# Nanobody substitutions against ribosomal protein uL24

The target is bacterial large ribosomal subunit protein uL24.

Target sequence: MKIKKGDNVMVLKGKDRGKKGKVQQVFPREGKLVVEGMNMRKKHIKAKRAGEKGQIVHTAGRMDGSNVALVCPKCSKPTRIGSAVQGSKKYRSCKNCKAIIDL

Starting nanobody (numbered sequentially, without an antibody scheme): EVQLVESGGGVVQPGGSLRLSCAASGFTISDHAMYWYRQAAGIERELIAAIRSSGIIEYVDSVKGRFTISRDNSENTMYLQMNSLRAEDTGLYYCATWLPVDDDLREAYWGQGTLVTVSS

Predicted starting complex, target first:
Amino acid sequence: MKIKKGDNVMVLKGKDRGKKGKVQQVFPREGKLVVEGMNMRKKHIKAKRAGEKGQIVHTAGRMDGSNVALVCPKCSKPTRIGSAVQGSKKYRSCKNCKAIIDL
Amino acid sequence: EVQLVESGGGVVQPGGSLRLSCAASGFTISDHAMYWYRQAAGIERELIAAIRSSGIIEYVDSVKGRFTISRDNSENTMYLQMNSLRAEDTGLYYCATWLPVDDDLREAYWGQGTLVTVSS
Repeated sequence: MKIKKGDNVMVLKGKDRGKKGKVQQVFPREGKLVVEGMNMRKKHIKAKRAGEKGQIVHTAGRMDGSNVALVCPKCSKPTRIGSAVQGSKKYRSCKNCKAIIDL
Repeated sequence: EVQLVESGGGVVQPGGSLRLSCAASGFTISDHAMYWYRQAAGIERELIAAIRSSGIIEYVDSVKGRFTISRDNSENTMYLQMNSLRAEDTGLYYCATWLPVDDDLREAYWGQGTLVTVSS
């Protein structure tokens, strides 16, 4: 998966289509990720002791990596990601503006 | 054949100026992002300035206001004007670019470097 934690991405499908957010976590083996403010779900946290109130919290749920596109930090457009190499070092490149994203 | 040839390095006193050139052949510099790196002894090369095909320019903080990157597309040459030079600017200066080798892959190309020495 070419998307990394900290990347800015645009959601391509579903209820959040067209919205942008920062990637908080990636799950490379599953091809999934969590994007700040996206796929929000209500989670009811039960009270642990009698007499305490439970809580409702909103958390960002996992999303399929194929449903987002990188927003290039160099040209600010959604883009496909290419590769750029220097010996054993590997970087990502923007297919729109040709800039090296990780520099 | 792709080539990058740096020139313009030399010995200068602190506060002095130098203009580096990066003459390119085998590709058109206006089609790609072009980069200046420097390497002090015992340290890895560090990116210091970039100019994109669009003309957008970026500098690292340590050179902002002192160095100016530019290019002359008719001469296929990139420049680095270095003013207010300091001892810590001493090092080998390289130009670099990443050129496509297929649709999804770019490879780095480097010049051989030009030496800048800032000393009293």

All structures and effects on binding here are computational predictions, not measurements.

## 1. Y35→M

Put simply, Y35→M is predicted to make the nanobody stick less tightly. Y35, in CDR1, rests against target L103, and with methionine there is no reliable pose. A flexible chain may substitute poorly for the flat ring. The starting design remains the parent, the best design so far.

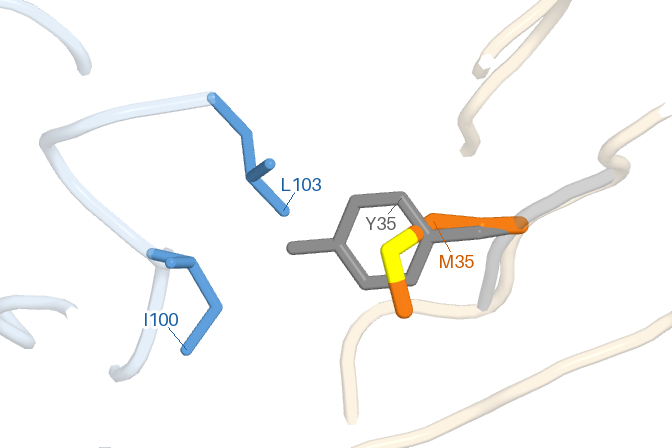
Y35→M on the parent's pose, with the old side chain gray, the new one orange, and target I100 and L103 blue. The close-ups each come from a single predicted structure, whose polar contacts are dashed; the text counts only contacts that most of the models share.

## 2. W98→I

Under W98→I, the modelled interaction is disfavoured. W98, in CDR3, lies against target A84, Y91, I100 and L103 and hydrogen-bonds to the V85 backbone. The variant cannot be placed confidently, perhaps because isoleucine covers too little of this hydrophobic patch.

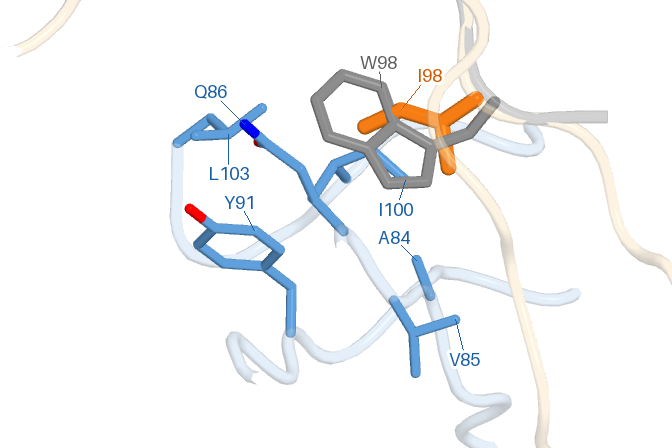
W98→I on the parent's pose, with target A84, Y91, I100 and L103.

## 3. S54→T + W98→F + R106→S

Introducing S54→T + W98→F + R106→S lowers predicted affinity. S54, in CDR2, has no stable contact, but W98 covers the hydrophobic patch, and R106, in CDR3, touches target A84 and K98. No dependable pose emerges, and this design alone cannot apportion the loss.

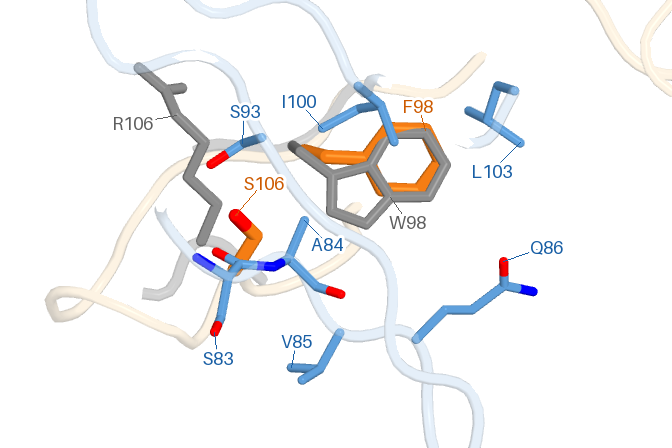
W98→F + R106→S on the parent's pose, with target S83, A84, V85 and I100.

## 4. W98→F

With W98→F alone, the computed verdict is impaired binding, with an uncertain pose. Phenylalanine stays aromatic but is smaller and lacks the indole NH that can bond to target V85. Either difference could matter in this parent.

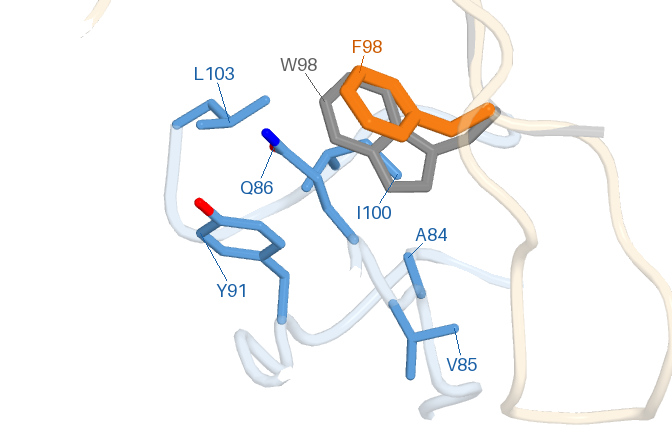
W98→F on the parent's pose, with target A84, V85, Y91 and I100.

## 5. W98→Q

W98→Q is expected to loosen the nanobody's hold. Glutamine can donate a hydrogen bond but offers no ring to target I100 and L103, and the complex is poorly defined. Polarity alone apparently cannot replace tryptophan.

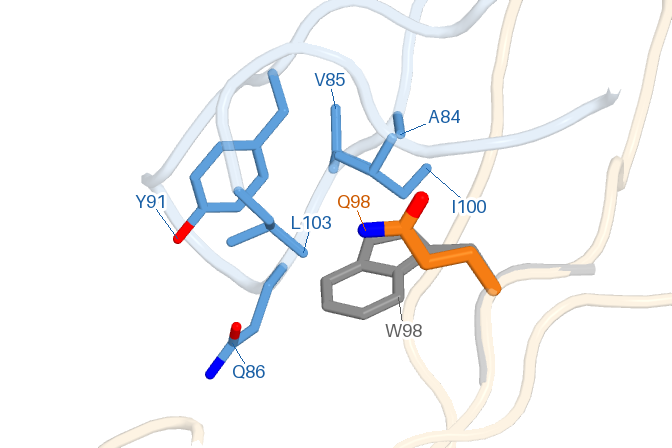
W98→Q on the parent's pose, with target V85, Y91, I100 and L103.

## 6. L105→N

The L105→N variant is predicted to interact less favourably. L105, in CDR3, leans on S83 and V85 in a target strand. Asparagine yields no trustworthy pose, and its polar amide is plausibly a poor partner for valine.

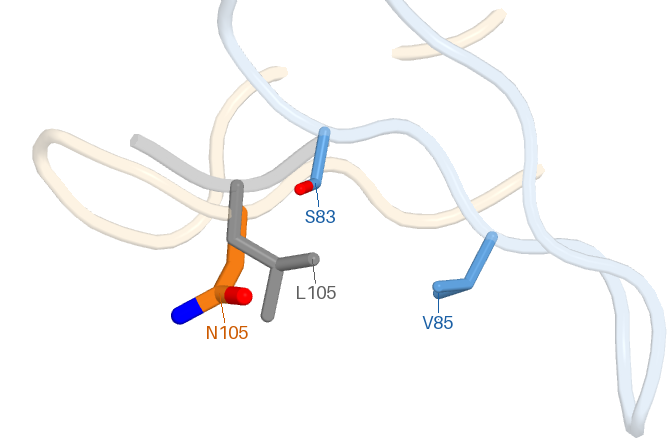
L105→N on the parent's pose, with target S83 and V85.

## 7. R106→N

Introducing R106→N decreases computed affinity. R106 pairs its backbone with target S83 and V85 and contacts A84 and K98. Asparagine removes a positive charge near that lysine, yet the pose becomes unreliable. Arginine's reach, or its greater comfort in a strand, may outweigh the repulsion.

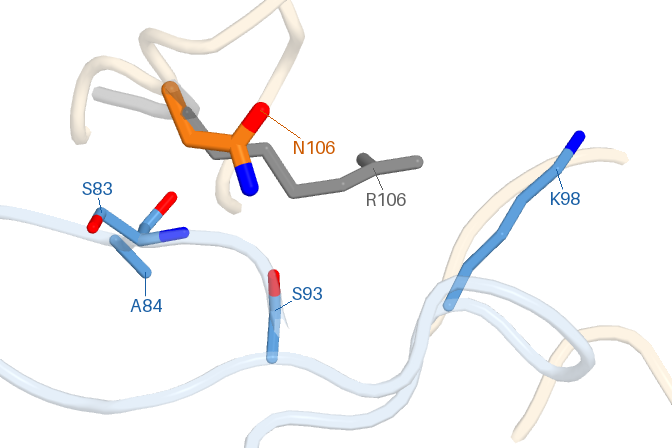
R106→N on the parent's pose, with target S83, A84, S93 and K98.

## 8. L105→F

If L105→F is introduced, the prediction is weaker binding. Leucine's contacts with target S83 and V85 give way to an unresolved pose. Since asparagine also loses, this site may need leucine's shape as well as its hydrophobicity.

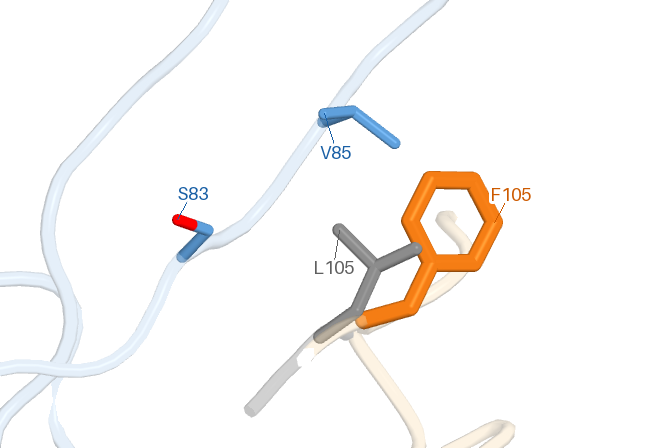
L105→F on the parent's pose, with target S83 and V85.

## 9. D31→L

D31→L makes the modelled nanobody stick less tightly. D31, in CDR1, only grazes target K98, and the leucine variant has no settled placement. Losing a negative charge near lysine could matter, but so faint a contact explains little.

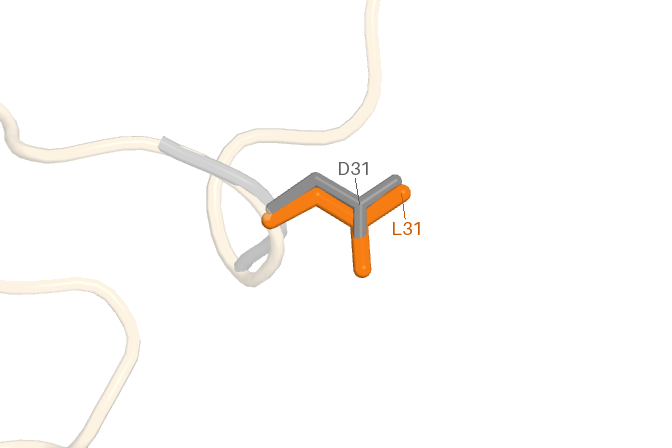
D31→L on the parent's pose, with no target residue close enough to draw.

## 10. S54→E

Under S54→E, the predicted interaction is favoured. Neither residue holds a steady target contact, so there is no direct explanation. Binder R52 does lose its close like-charge approach to target K74, and extra negative charge may suit this lysine-rich surface. This design becomes the parent.

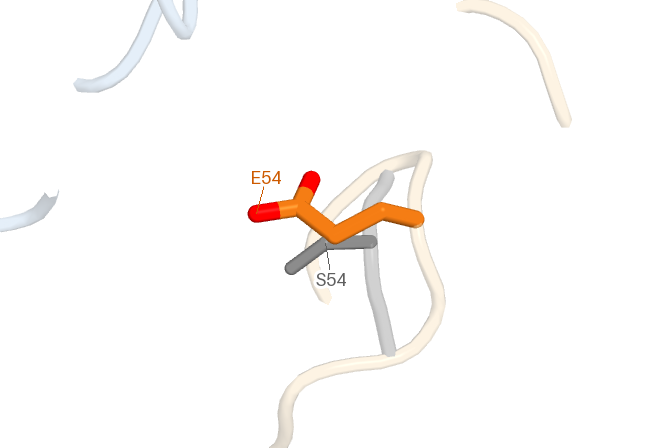
S54→E, with no target residue close enough to draw.

## 11. D104→R

Introducing D104→R sharply reduces predicted affinity. D104, in CDR3, forms a salt bridge with target K95 and a backbone hydrogen bond with target S83. Arginine leaves no credible pose, probably because it turns attraction into repulsion. D104 stays.

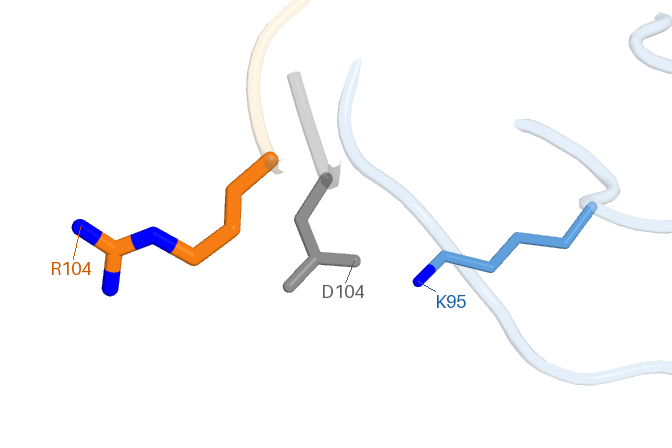
D104→R on the parent's pose, with target K95.

## 12. A108→I

For A108→I, the computed verdict is improved binding. At this CDR3 position, both residues bond backbone to backbone with target V85 and lie against Q86. The variant also regains the starting contact between framework L47 and target L103. Being β-branched, isoleucine may steady the strand pairing, and it is carried forward.

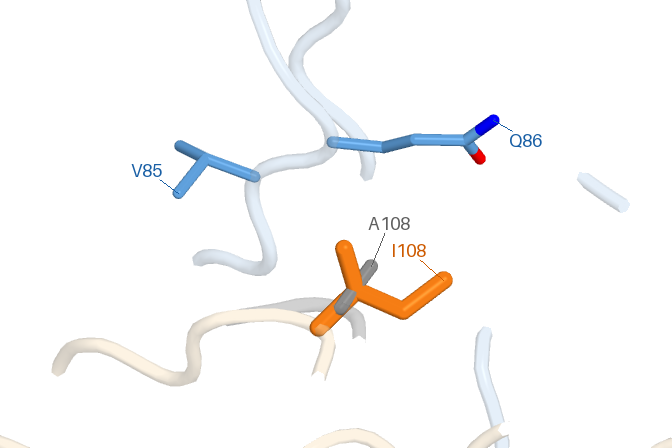
A108→I with target V85 and Q86.

## 13. D104→V

Put simply, D104→V is expected to weaken the grip. Valine keeps the backbone bond to target S83 but loses the salt bridge to K95. Together with the arginine result, this suggests that the negative charge matters, and the parent keeps D104.

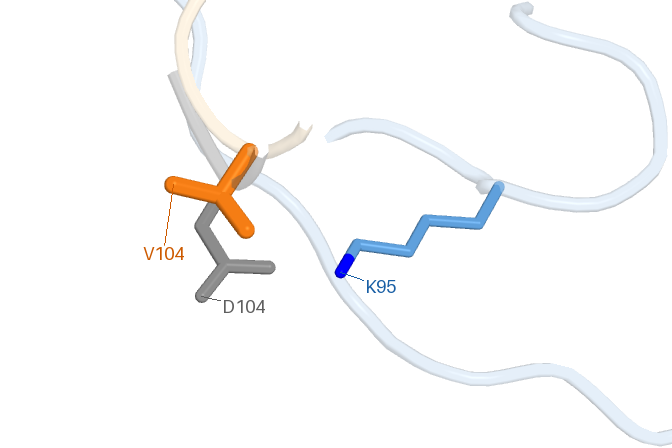
D104→V with target K95.

## 14. H32→N + R52→T + W98→F

Under H32→N + R52→T + W98→F, the modelled interaction is strongly favoured, making this the new parent. In CDR2, R52 touches target K74 and bonds to its backbone, whereas T52 sits against target C97 and A99. In CDR1, N32 brushes target K98, where histidine has no lasting contact. F98 keeps target A84, I100 and L103, trades Y91 for Q86, and loses the V85 hydrogen bond.

Nearby, binder A33 now meets target A99, while binder Y35 contacts target I100 and bonds to its backbone. Removing a long, positive arginine may let these loops settle closer, but the gain cannot be assigned to one substitution.

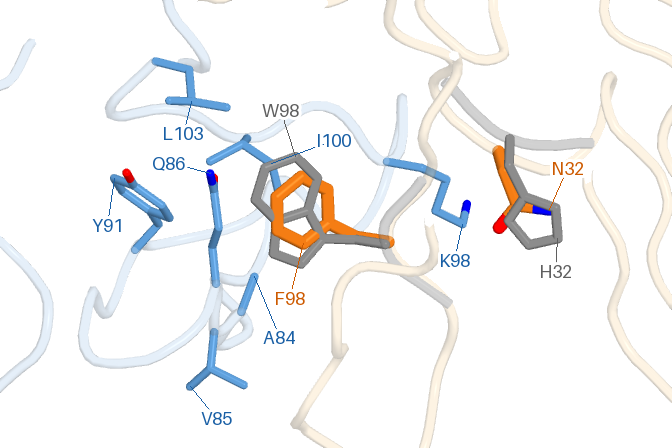
H32→N + W98→F with target A84, Q86, K98, I100 and L103.

## 15. F98→W

Introducing F98→W leaves predicted affinity about the same, so F98 stays. Tryptophan recovers target Y91 and the V85 hydrogen bond while giving up Q86. Phenylalanine is therefore unlikely to drive the previous gain, and its penalty in design 4 seems to depend on the surrounding sequence.

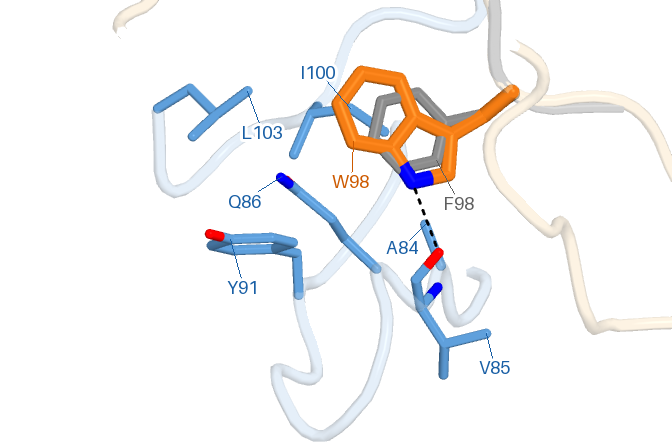
F98→W with target V85, Q86, Y91, I100 and L103.

## 16. N32→E

If N32→E is introduced, the forecast for binding is essentially no change. Both side chains only skim target K98, and glutamate forms no salt bridge. Binder A33 gains a contact with that lysine without evident benefit, so the parent keeps N32.

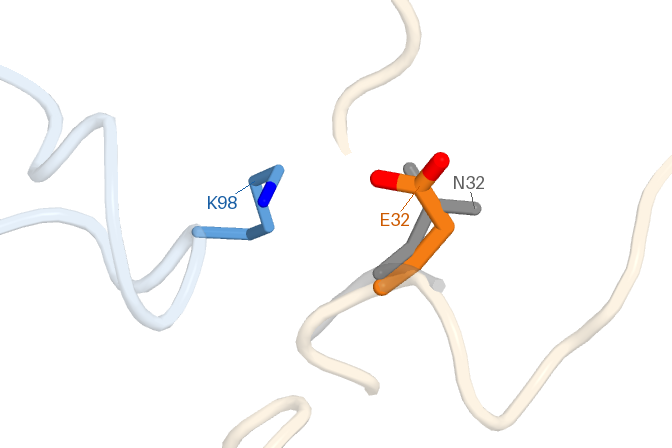
N32→E with target K98.

## What this target wants

Design 14 is the best overall, with a confidently modelled interface and far better predicted binding than the start. It carries H32→N + R52→T + S54→E + W98→F + A108→I.

Final sequence: EVQLVESGGGVVQPGGSLRLSCAASGFTISDNAMYWYRQAAGIERELIAAITSEGIIEYVDSVKGRFTISRDNSENTMYLQMNSLRAEDTGLYYCATFLPVDDDLREIYWGQGTLVTVSS

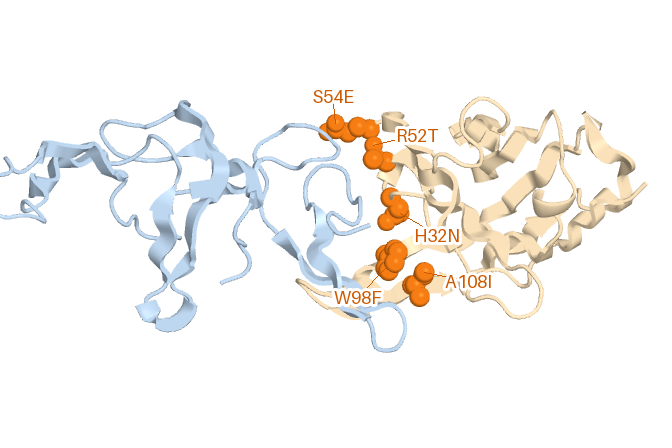
The final complex, with the target pale blue, the nanobody pale orange, and side chains that differ from the start as orange spheres.

The predictions favour a CDR3 that pairs with the target strand at S83 and V85 through the backbones of binder residues 104, 106 and 108. Among the side chains tried, they prefer aspartate at 104 for target K95, leucine at 105, arginine at 106 and isoleucine at 108. Binder position 98 does best with an aromatic ring over target A84, I100 and L103: tryptophan at the start, and either tryptophan or phenylalanine in the final setting.

Around that core, the favoured design places Y35 against target I100 and a small T52 against target C97 and A99. Acidic residues meet the lysines: in the final complex, binder E54 bridges to target K77, and binder E58 to target K74. An acid at binder position 32 adds nothing evident.

The predictions argue against non-aromatic replacements at binder positions 35 and 98, a polar or bulkier residue at 105, shortening R106, and swapping D31 or D104 for a hydrophobic residue. Above all, they disfavour a positive charge at 104, facing target K95.